The starting design is an antibody Fv set against an aminoacyl-tRNA synthetase class I anticodon-binding domain-containing protein from Candidatus Levybacteria.

Target sequence: MIRLAQSRMRKLSDFKDLVIKSPSKELSAKDKEIALKLFNKLSKLEVKQWNEEKILQTLRDIKNNEGISMKDIYFVITGREQGLPLIETMVRIEGRENILKKLQERSS

Starting design: VH: QVQLQQSGPELVKPGASVKISCKASGYTFEYSLMNWVKQRPGQGLEWIGRIDPLFGFTNYSEKFKGKATLTADKSSSTAYMHLSSLTSVDSAVYFCARYVFLVLGLKFDEYWGQGTSVTVSS VL: DILLTQSPAILSVSPGERVSLSCRASQSVGILIHWYQQRTNGSPRPLIKYTSRLASGIPSRFSGSGSGTDFTLNINSVESEDIADYFCQQDSILHSTFGAGTKLELK

Modelled complex:
């Protein structure tokens, strides 16, 4: 019982490690600034607001109000230039706590 | 209730082009990637490529670069594949498939279209 | 590109037998292997995602295991409705490939 549950947990953790990685290149000062802006805006979403519609709208608002490209937002969040479905990654793969933790780390 | 409805069969001559559509319903089109897959009669599956409808990012199998072009129209929730310069080896059934990258919990929301037959004949 | 080798190409079984279908990758793919069933004239049907996670509506007689380069689809008691082609797919973030398939048939 316990070993089976632990095995399933290890496999899920292995999946996250394969999918969500640290950025493939060093973050620029601009990337770190973007991370801070994302953290400040997204941390204002409460747990029940951490859904696909609210997050997509929040990212679009950041793009429009701050003049930040969606490609830069994508890179700062996923550590990749493409390939992952951004919104699904934020909501269904990582979740609020992990995304906010990574953004805070990447802002320093 | 997720459905991927593909356009109907195509019978075309060598050298022509065709554009296959894949209309999504039952989910928000922009939240998932869309795969395209080829299957020749009596043969296995070949991955053609993938499109991110939110960003327009595409990735292609090397074999299909220059042959296939993937696009997406968010307003109509429709993915498209354009196949150019058709020859007999392009005769196949073509599938679109909603790619769900990860499912938290036990549910899987991957769905495949019914397939679109393309026949290239002289 | 990552090559997937499925074996055997054709497997003949009696109802009630336990079968194992092999999928081997030319390089490590972690757990990013999916399995599909395709009946004659049908669309591929997801069976297993990420090595071992059953898709919705798939009977518990199906299971998957493996990691790295060696992966297995098991059917613990074959039923006549399981007669189909079975494909494995590797799914790296930027690219994907399919194995050539295993045809499962009744003796």
């Amino acid at each position: 019982m316990i070993r089976l549950a632990q095995s399933r947990m290890r496999k899920l953790s292995d999946f996250k490690d394969l999918v969500i990685k640290s950025p493939s290149k060093e973050l620029s000062a601009k990337d770190k600034e973007i991370a801070l802006k994302l953290f400040n805006k997204l941390s204002k979403l409460e747990v029940k607001q951490w859904n696909e519609e609210k997050i997509l709208q929040t990212l679009r608002d950041i793009k429009n109000n701050e003049g930040i490209s969606m490609k830069d937002i994508y890179f700062v969040i996923t550590g990749r230039e493409q390939g992952l479905p951004l919104i699904e990654t934020m909501v269904r793969i990582e979740g609020r706590e992990n995304i906010l933790k990574k953004l805070q780390e990447r802002s320093s | 209730q997720v459905q991927l409805q593909q356009s109907g069969p195509e019978l075309v001559k060598p050298g022509a082009s065709v554009k296959i559509s894949c209309k999504a319903s039952g989910y928000t089109f922009e939240y998932s990637l869309m795969n395209w897959v080829k299957q020749r009669p009596g043969q296995g599956l070949e991955w053609i490529g993938r499109i991110d409808p939110l960003f327009g990012f595409t990735n292609y199998s090397e074999k299909f670069k220059g042959k296939a072009t993937l696009t997406a129209d968010k307003s109509s929730s429709t993915a498209y594949m354009h196949l150019s310069s058709l020859t007999s080896v392009d005769s196949a059934v073509y599938f679109c498939a909603r790619y769900v990258f990860l499912v938290l919990g036990l549910k899987f929301d991957e769905y495949w279209g019914q397939g679109t037959s393309v026949t290239v004949s002289s | 590109d990552i090559l997937l080798t499925q074996s055997p190409a054709i497997l003949s079984v009696s109802p009630g037998e336990r079968v194992s279908l092999s999928c081997r990758a030319s390089q490590s793919v972690g757990i990013l292997i999916h399995w599909y069933q395709q009946r004659t004239n049908g669309s591929p049907r997801p069976l297993i995602k990420y090595t071992s996670r059953l898709a919705s509506g798939i009977p518990s007689r199906f299971s998957g295991s493996g990691s790295g380069t060696d992966f297995t689809l098991n059917i613990n008691s074959v039923e006549s409705e399981d007669i189909a082609d079975y494909f494995c797919q590797q799914d790296s973030i930027l690219h994907s490939t399919f194995g050539a398939g295993t045809k499962l048939e009744l003796k």

Antibody residues are marked HC (heavy chain) or LC (light chain), and unmarked residues belong to the target. Numbering runs sequentially along each chain. All structures and outcomes here are computed predictions, not measurements.

In CDR-H1, HC E30 forms a salt bridge with R60, HC L33 rests on P85, and HC Y31 lies against E52, L56 and I87 while hydrogen bonding to the E53 backbone. In CDR-H2, HC F55 and HC F57 flank Y74. From CDR-H3, HC F101 nestles among F15, L84, P85 and I93 and makes a backbone hydrogen bond to E88. R92 pairs with HC D109 but also sits near the like-charged HC R98. The light chain touches F15 and the loop around G83. Each candidate is compared with the parent sequence, the best design so far.

The first candidate carries HC G105Y in CDR-H3. There is reason to expect that this makes binding neither stronger nor weaker. The glycine has no steady contact, and the tyrosine only grazes I93. HC Y31 gains contact with E88 and R92 but loses its hydrogen bond, while HC R98 moves away from R92. These changes may cancel, and the mutation is not kept.

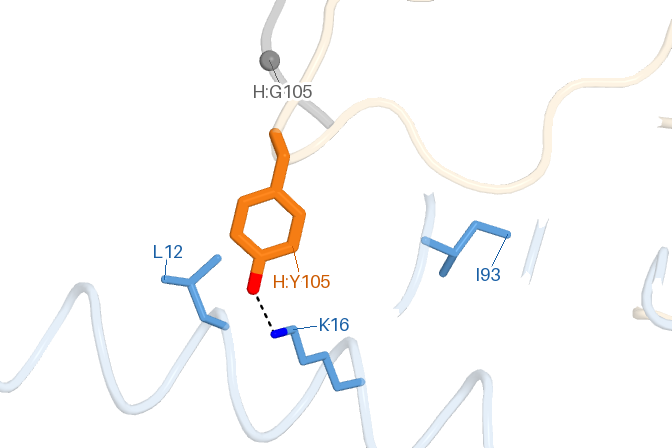
HC G105Y is shown near L12, K16 and I93, with the old side chain gray, the new one orange and target residues blue. Dashes in these pictures mark polar contacts in a single prediction; the text goes by what most predictions agree on, which may be fewer bonds.

Next come HC Y31K, HC F55L and HC L104D. Predicted affinity for this variant goes down. No reliable pose emerges, so only the old contacts can guide us. Two aromatic rings are removed, one from beside L56 and I87, the other from M70, Y74 and L86. Lost nonpolar contact could contribute, but no single mutation can be blamed.

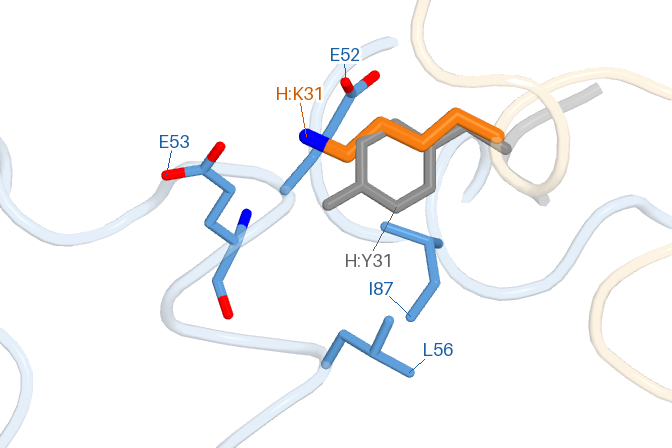
HC Y31K is shown near E52, E53, L56 and I87, with the variant laid onto the parent's pose.

Another candidate combines HC Y31D, HC D52P, HC F101L and HC L102G. It would seem that these leave predicted affinity far lower. The complex cannot be modelled reliably. The aspartate would bring negative charge toward E52 and E53, while proline and glycine could alter the shapes of CDR-H2 and CDR-H3. The effect of shrinking HC F101 cannot be separated from these.

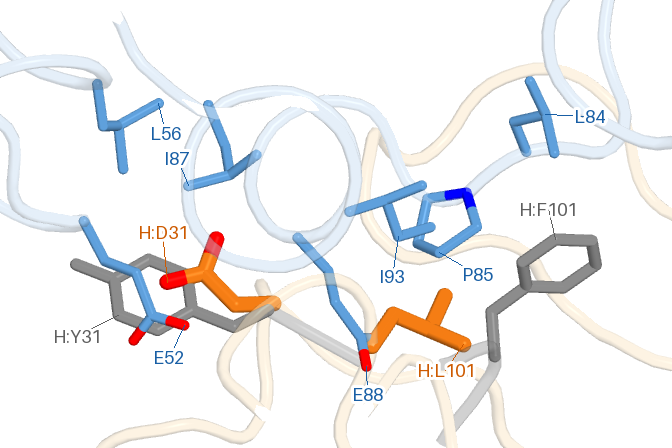
HC F101L and HC Y31D are shown near E52, L56, P85 and I93, with the variant overlaid on the parent's pose.

Now take HC Y31W, HC F55W, HC D109E and LC V29A. Binding-wise, the variant is predicted to be severely impaired. Its placement is uncertain. Tryptophans may be too bulky for the surfaces around I87 and Y74, and the longer glutamate could disturb the salt bridge to R92. LC V29 has no steady target contact to lose.

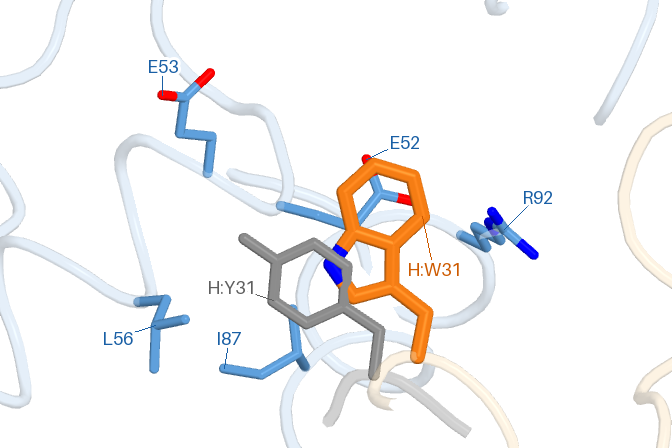
HC Y31W is shown with E52, E53, L56, I87 and R92.

HC V103L is a single mutation in CDR-H3. There is reason to expect that it makes binding weaker. The valine has no steady contact and the variant has no dependable pose, so contacts do not explain the result. Valine's branching next to the backbone may help shape the loop.

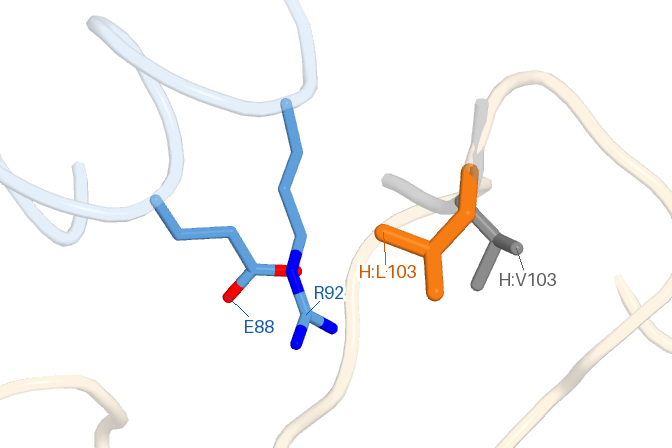
HC V103L is shown near E88 and R92.

The next candidate carries HC F57L, HC V100L, HC L102Y and HC L104S. Predicted affinity goes down sharply. Again the binding arrangement is unresolved. HC F57 gives up its ring beside K71, Y74 and Q82. The other three positions only brush R92 or E88 in the parent sequence, but changing them together might remodel CDR-H3.

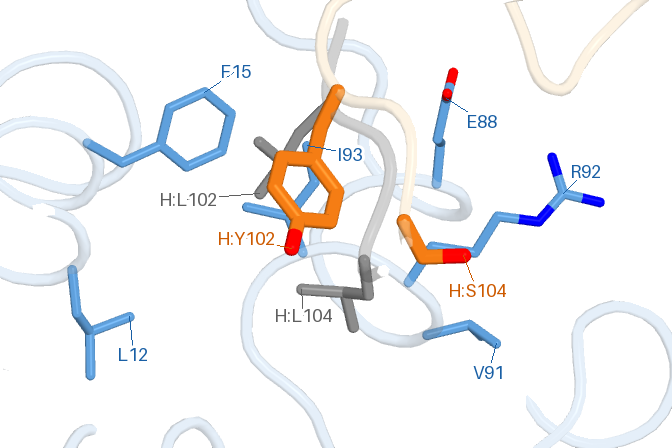
HC L102Y and HC L104S are shown near L12, F15, E88, R92 and I93.

HC L104I comes with LC L32F and LC S52R. It would seem that these leave predicted affinity about where it was. The isoleucine reaches L12, and the phenylalanine turns a faint touch on F15 into firmer contact with F15 and L18. The arginine, however, lands near the positive K11, which may offset those gains. The starting design remains the parent sequence.

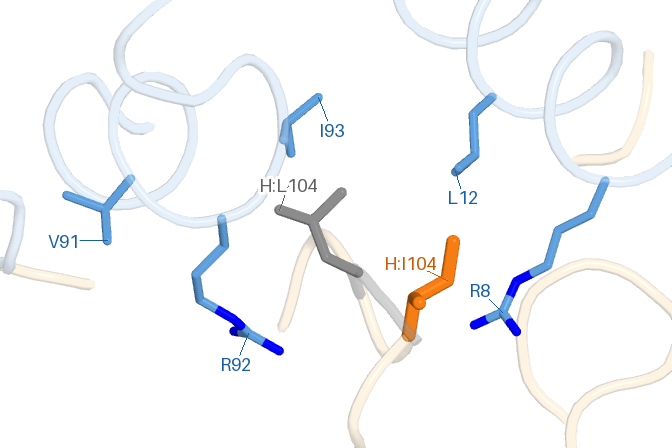
HC L104I is shown with R8, L12, V91, R92 and I93.

Consider HC E30Q, HC Y31E, HC F57M and LC S52A. Binding-wise, this variant is expected to be badly impaired. The model offers no trustworthy pose. Glutamine cannot keep the salt bridge to R60, and the new glutamate would face the acidic E52 and E53. Moving the negative charge along by one residue plausibly trades attraction for repulsion, though the other mutations may matter too.

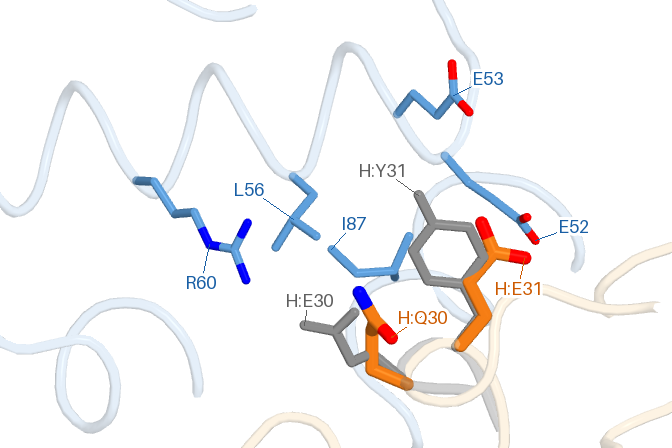
HC Y31E and HC E30Q are shown near E52, E53, L56 and R60, with the variant placed on the parent's pose.

Another candidate joins HC Y31R, HC L106Y and LC I93T. There is reason to expect that these make binding much weaker. Its orientation on the target is unclear. Arginine might seem suited to E52 and E53, but the site also includes the nonpolar L56 and I87. Meanwhile, threonine offers less hydrophobic surface where LC I93 meets G83 and L84.

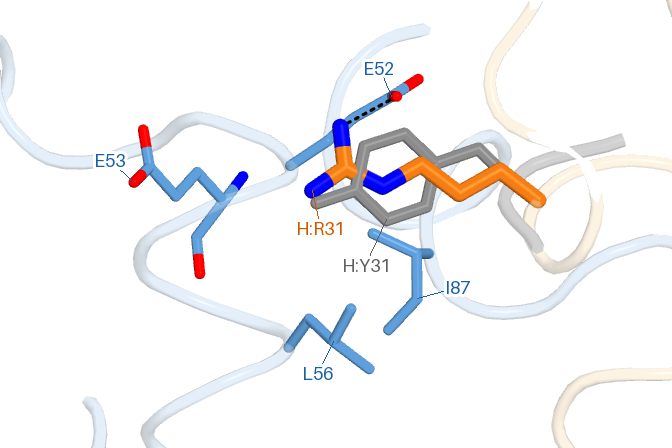
HC Y31R is shown with E52, E53, L56 and I87.

Next are HC Y31I, HC L33M and, again, HC G105Y. Predicted affinity for this variant goes up greatly. The isoleucine keeps contact with E52 and I87 and adds E88, giving up L56 and the hydrogen bond to the E53 backbone. The methionine stays on P85, and the tyrosine only skims R92. Elsewhere, HC T28 hydrogen bonds to E53, HC L54 reaches M70 and HC V103 meets I93, although HC F101 leaves F15.

A compact side chain at HC 31 may let the loops settle better. HC G105Y did little alone, which points toward the CDR-H1 pair without separating them. All three mutations enter the parent sequence.

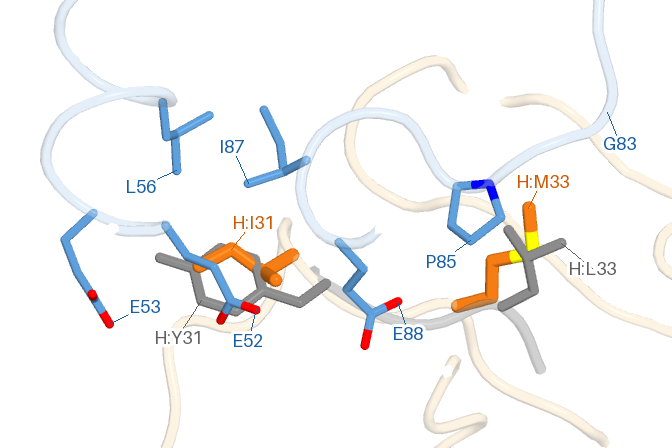
HC Y31I and HC L33M are shown near E52, L56, P85, I87 and E88.

The following candidate adds HC F101I. It would seem that this leaves predicted affinity higher. The isoleucine retains L18, P85 and E88, including the backbone hydrogen bond, but releases L84, T89 and I93. Its neighbor HC L102 now lies against F15 and I93 and makes a backbone hydrogen bond to R92, taking over nonpolar contacts from HC V103 and HC L104. The smaller side chain apparently lets the loop reseat itself. This mutation is carried forward.

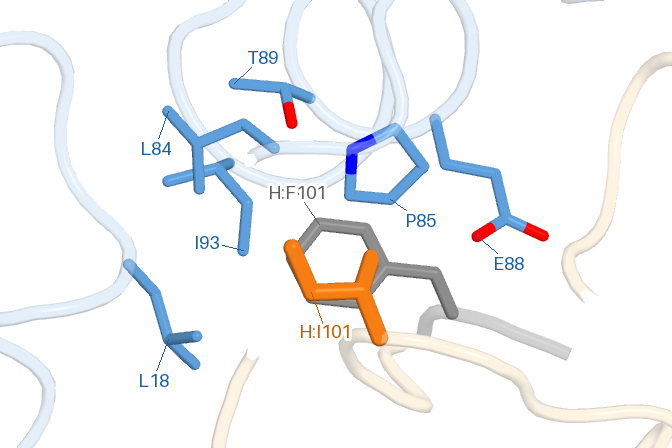
HC F101I is shown among L18, L84, P85, E88, T89 and I93.

Now come HC T28N, HC I101V and LC I31D. Binding-wise, the variant is predicted to be impaired. The asparagine hardly reaches the target. The valine trades L18 for I93, while HC L102 loses I93 and its hydrogen bond to R92. LC D31 gains a salt bridge to R10 but abandons D14 and F15. The new ion pair probably fails to repay the lost contacts, and the parent sequence stands.

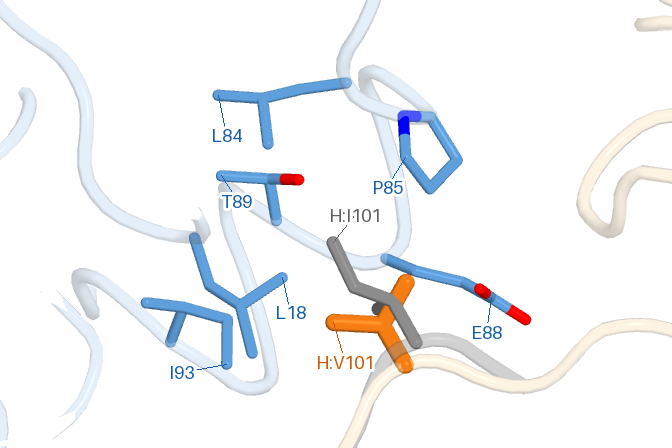
HC I101V is shown among L18, P85, E88 and I93.

The next candidate has HC L54Y, HC L102D and LC R53G. There is reason to expect that these make binding far weaker. No convincing pose is found. Aspartate would put a charge where HC L102 sits among the hydrophobic M9, F15 and I93, and tyrosine may crowd the space HC L54 fills beside L56 and M70. Either could be costly.

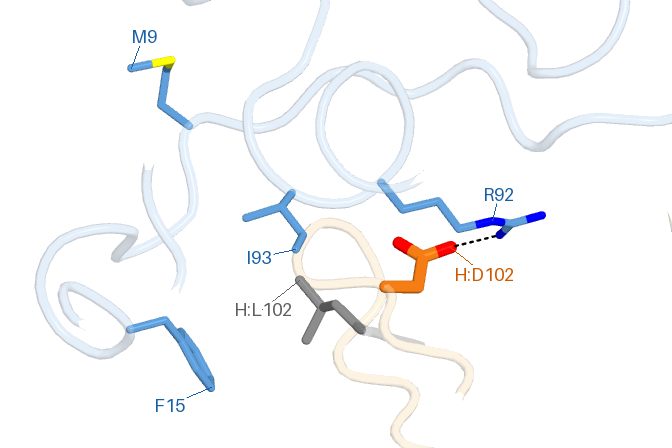
HC L102D is shown with M9, F15, R92 and I93.

Another combines HC T28I, HC F55I, HC F57N and HC V100T. Predicted affinity goes up. The pose shifts, and HC I28 settles against E53. HC I55 keeps M70 and Y74, exchanging L86 for K71 and Q82, while HC L54 picks up L86. HC N57 leaves Y74 and hydrogen bonds to K71 and Q82. HC T100 turns the valine's marginal contacts into hydrogen bonds with E88 and R92, though HC L102 loses its own bond to R92.

Small polar groups seem well matched to these polar partners, but the credit belongs to the set. All four join the parent sequence.

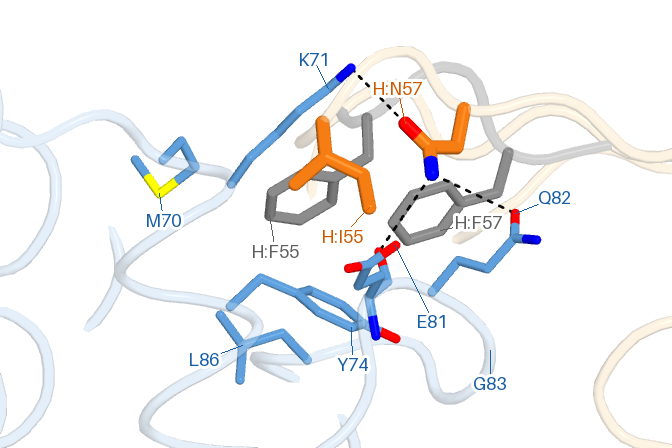
HC F55I and HC F57N are shown near M70, K71, Y74, Q82 and L86.

Next come HC M33E, HC Y105Q and LC R53V. It would seem that these leave predicted affinity much lower. The glutamate still touches P85, but HC Y99 loses that contact and HC I55 slips off K71 and Q82. The other two positions have little or no contact before or after. A charge against the nonpolar proline ring is the likeliest cause, though it is not tested alone.

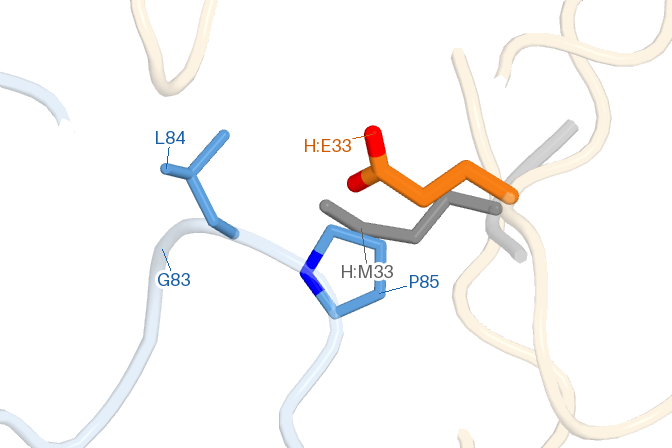
HC M33E is shown with G83, L84 and P85.

HC I31Y restores the starting residue. Binding-wise, this variant is predicted to be greatly impaired. The tyrosine regains L56 and the hydrogen bond to the E53 backbone, but loses E88. In CDR-H3, HC T100 loses its bond to R92 and HC I101 leaves T89. This single mutation shows that isoleucine matters in this background, perhaps because the larger ring hinders the seating of CDR-H3.

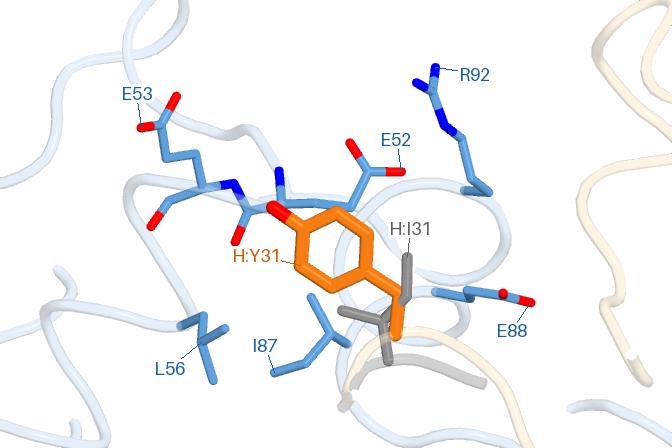
HC I31Y is shown with E52, E53, L56, I87, E88 and R92.

The best design carries HC T28I, HC Y31I, HC L33M, HC F55I, HC F57N, HC V100T, HC F101I and HC G105Y, with the light chain unchanged. Its interface is modelled with confidence, and it is predicted to bind far better than the start.

Final design: VH: QVQLQQSGPELVKPGASVKISCKASGYIFEISMMNWVKQRPGQGLEWIGRIDPLIGNTNYSEKFKGKATLTADKSSSTAYMHLSSLTSVDSAVYFCARYTILVLYLKFDEYWGQGTSVTVSS VL: DILLTQSPAILSVSPGERVSLSCRASQSVGILIHWYQQRTNGSPRPLIKYTSRLASGIPSRFSGSGSGTDFTLNINSVESEDIADYFCQQDSILHSTFGAGTKLELK

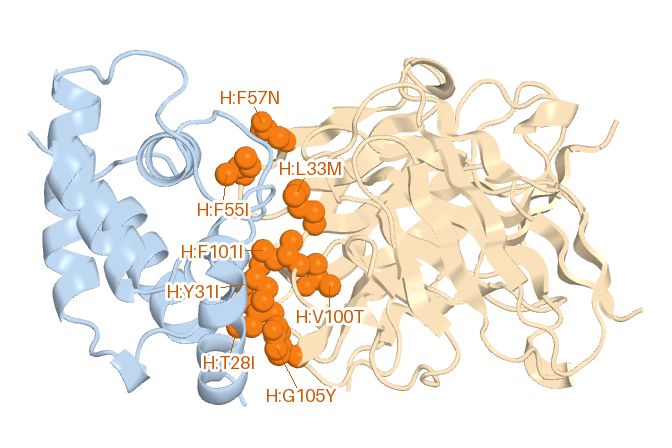
The whole final complex shows the target in pale blue, the binder in pale orange and side chains that differ from the start as orange spheres.

For this target, the predictions favor medium-sized aliphatic side chains on the nonpolar patches. The clearest cases are isoleucine at HC 31, against I87, and at HC 101, against P85 and I93, each preferred to an aromatic ring in a direct comparison. Support for the rest comes from grouped mutations and modelled contacts: methionine at HC 33 on P85, leucine and isoleucine at HC 54 and HC 55 around M70, and leucine at HC 102 beside M9 and I93. Hydrophobic light-chain residues cover F15, L18 and L84.

Polar groups are favored where they have specific partners: HC E30 with R60, HC N57 with K71 and Q82, and HC T100 with E88 and R92. The predictions argue against large rings at HC 31 and against leucine at HC 103. Less directly, they discourage charges at HC 31, HC 33 and HC 102, even where an opposite charge lies nearby.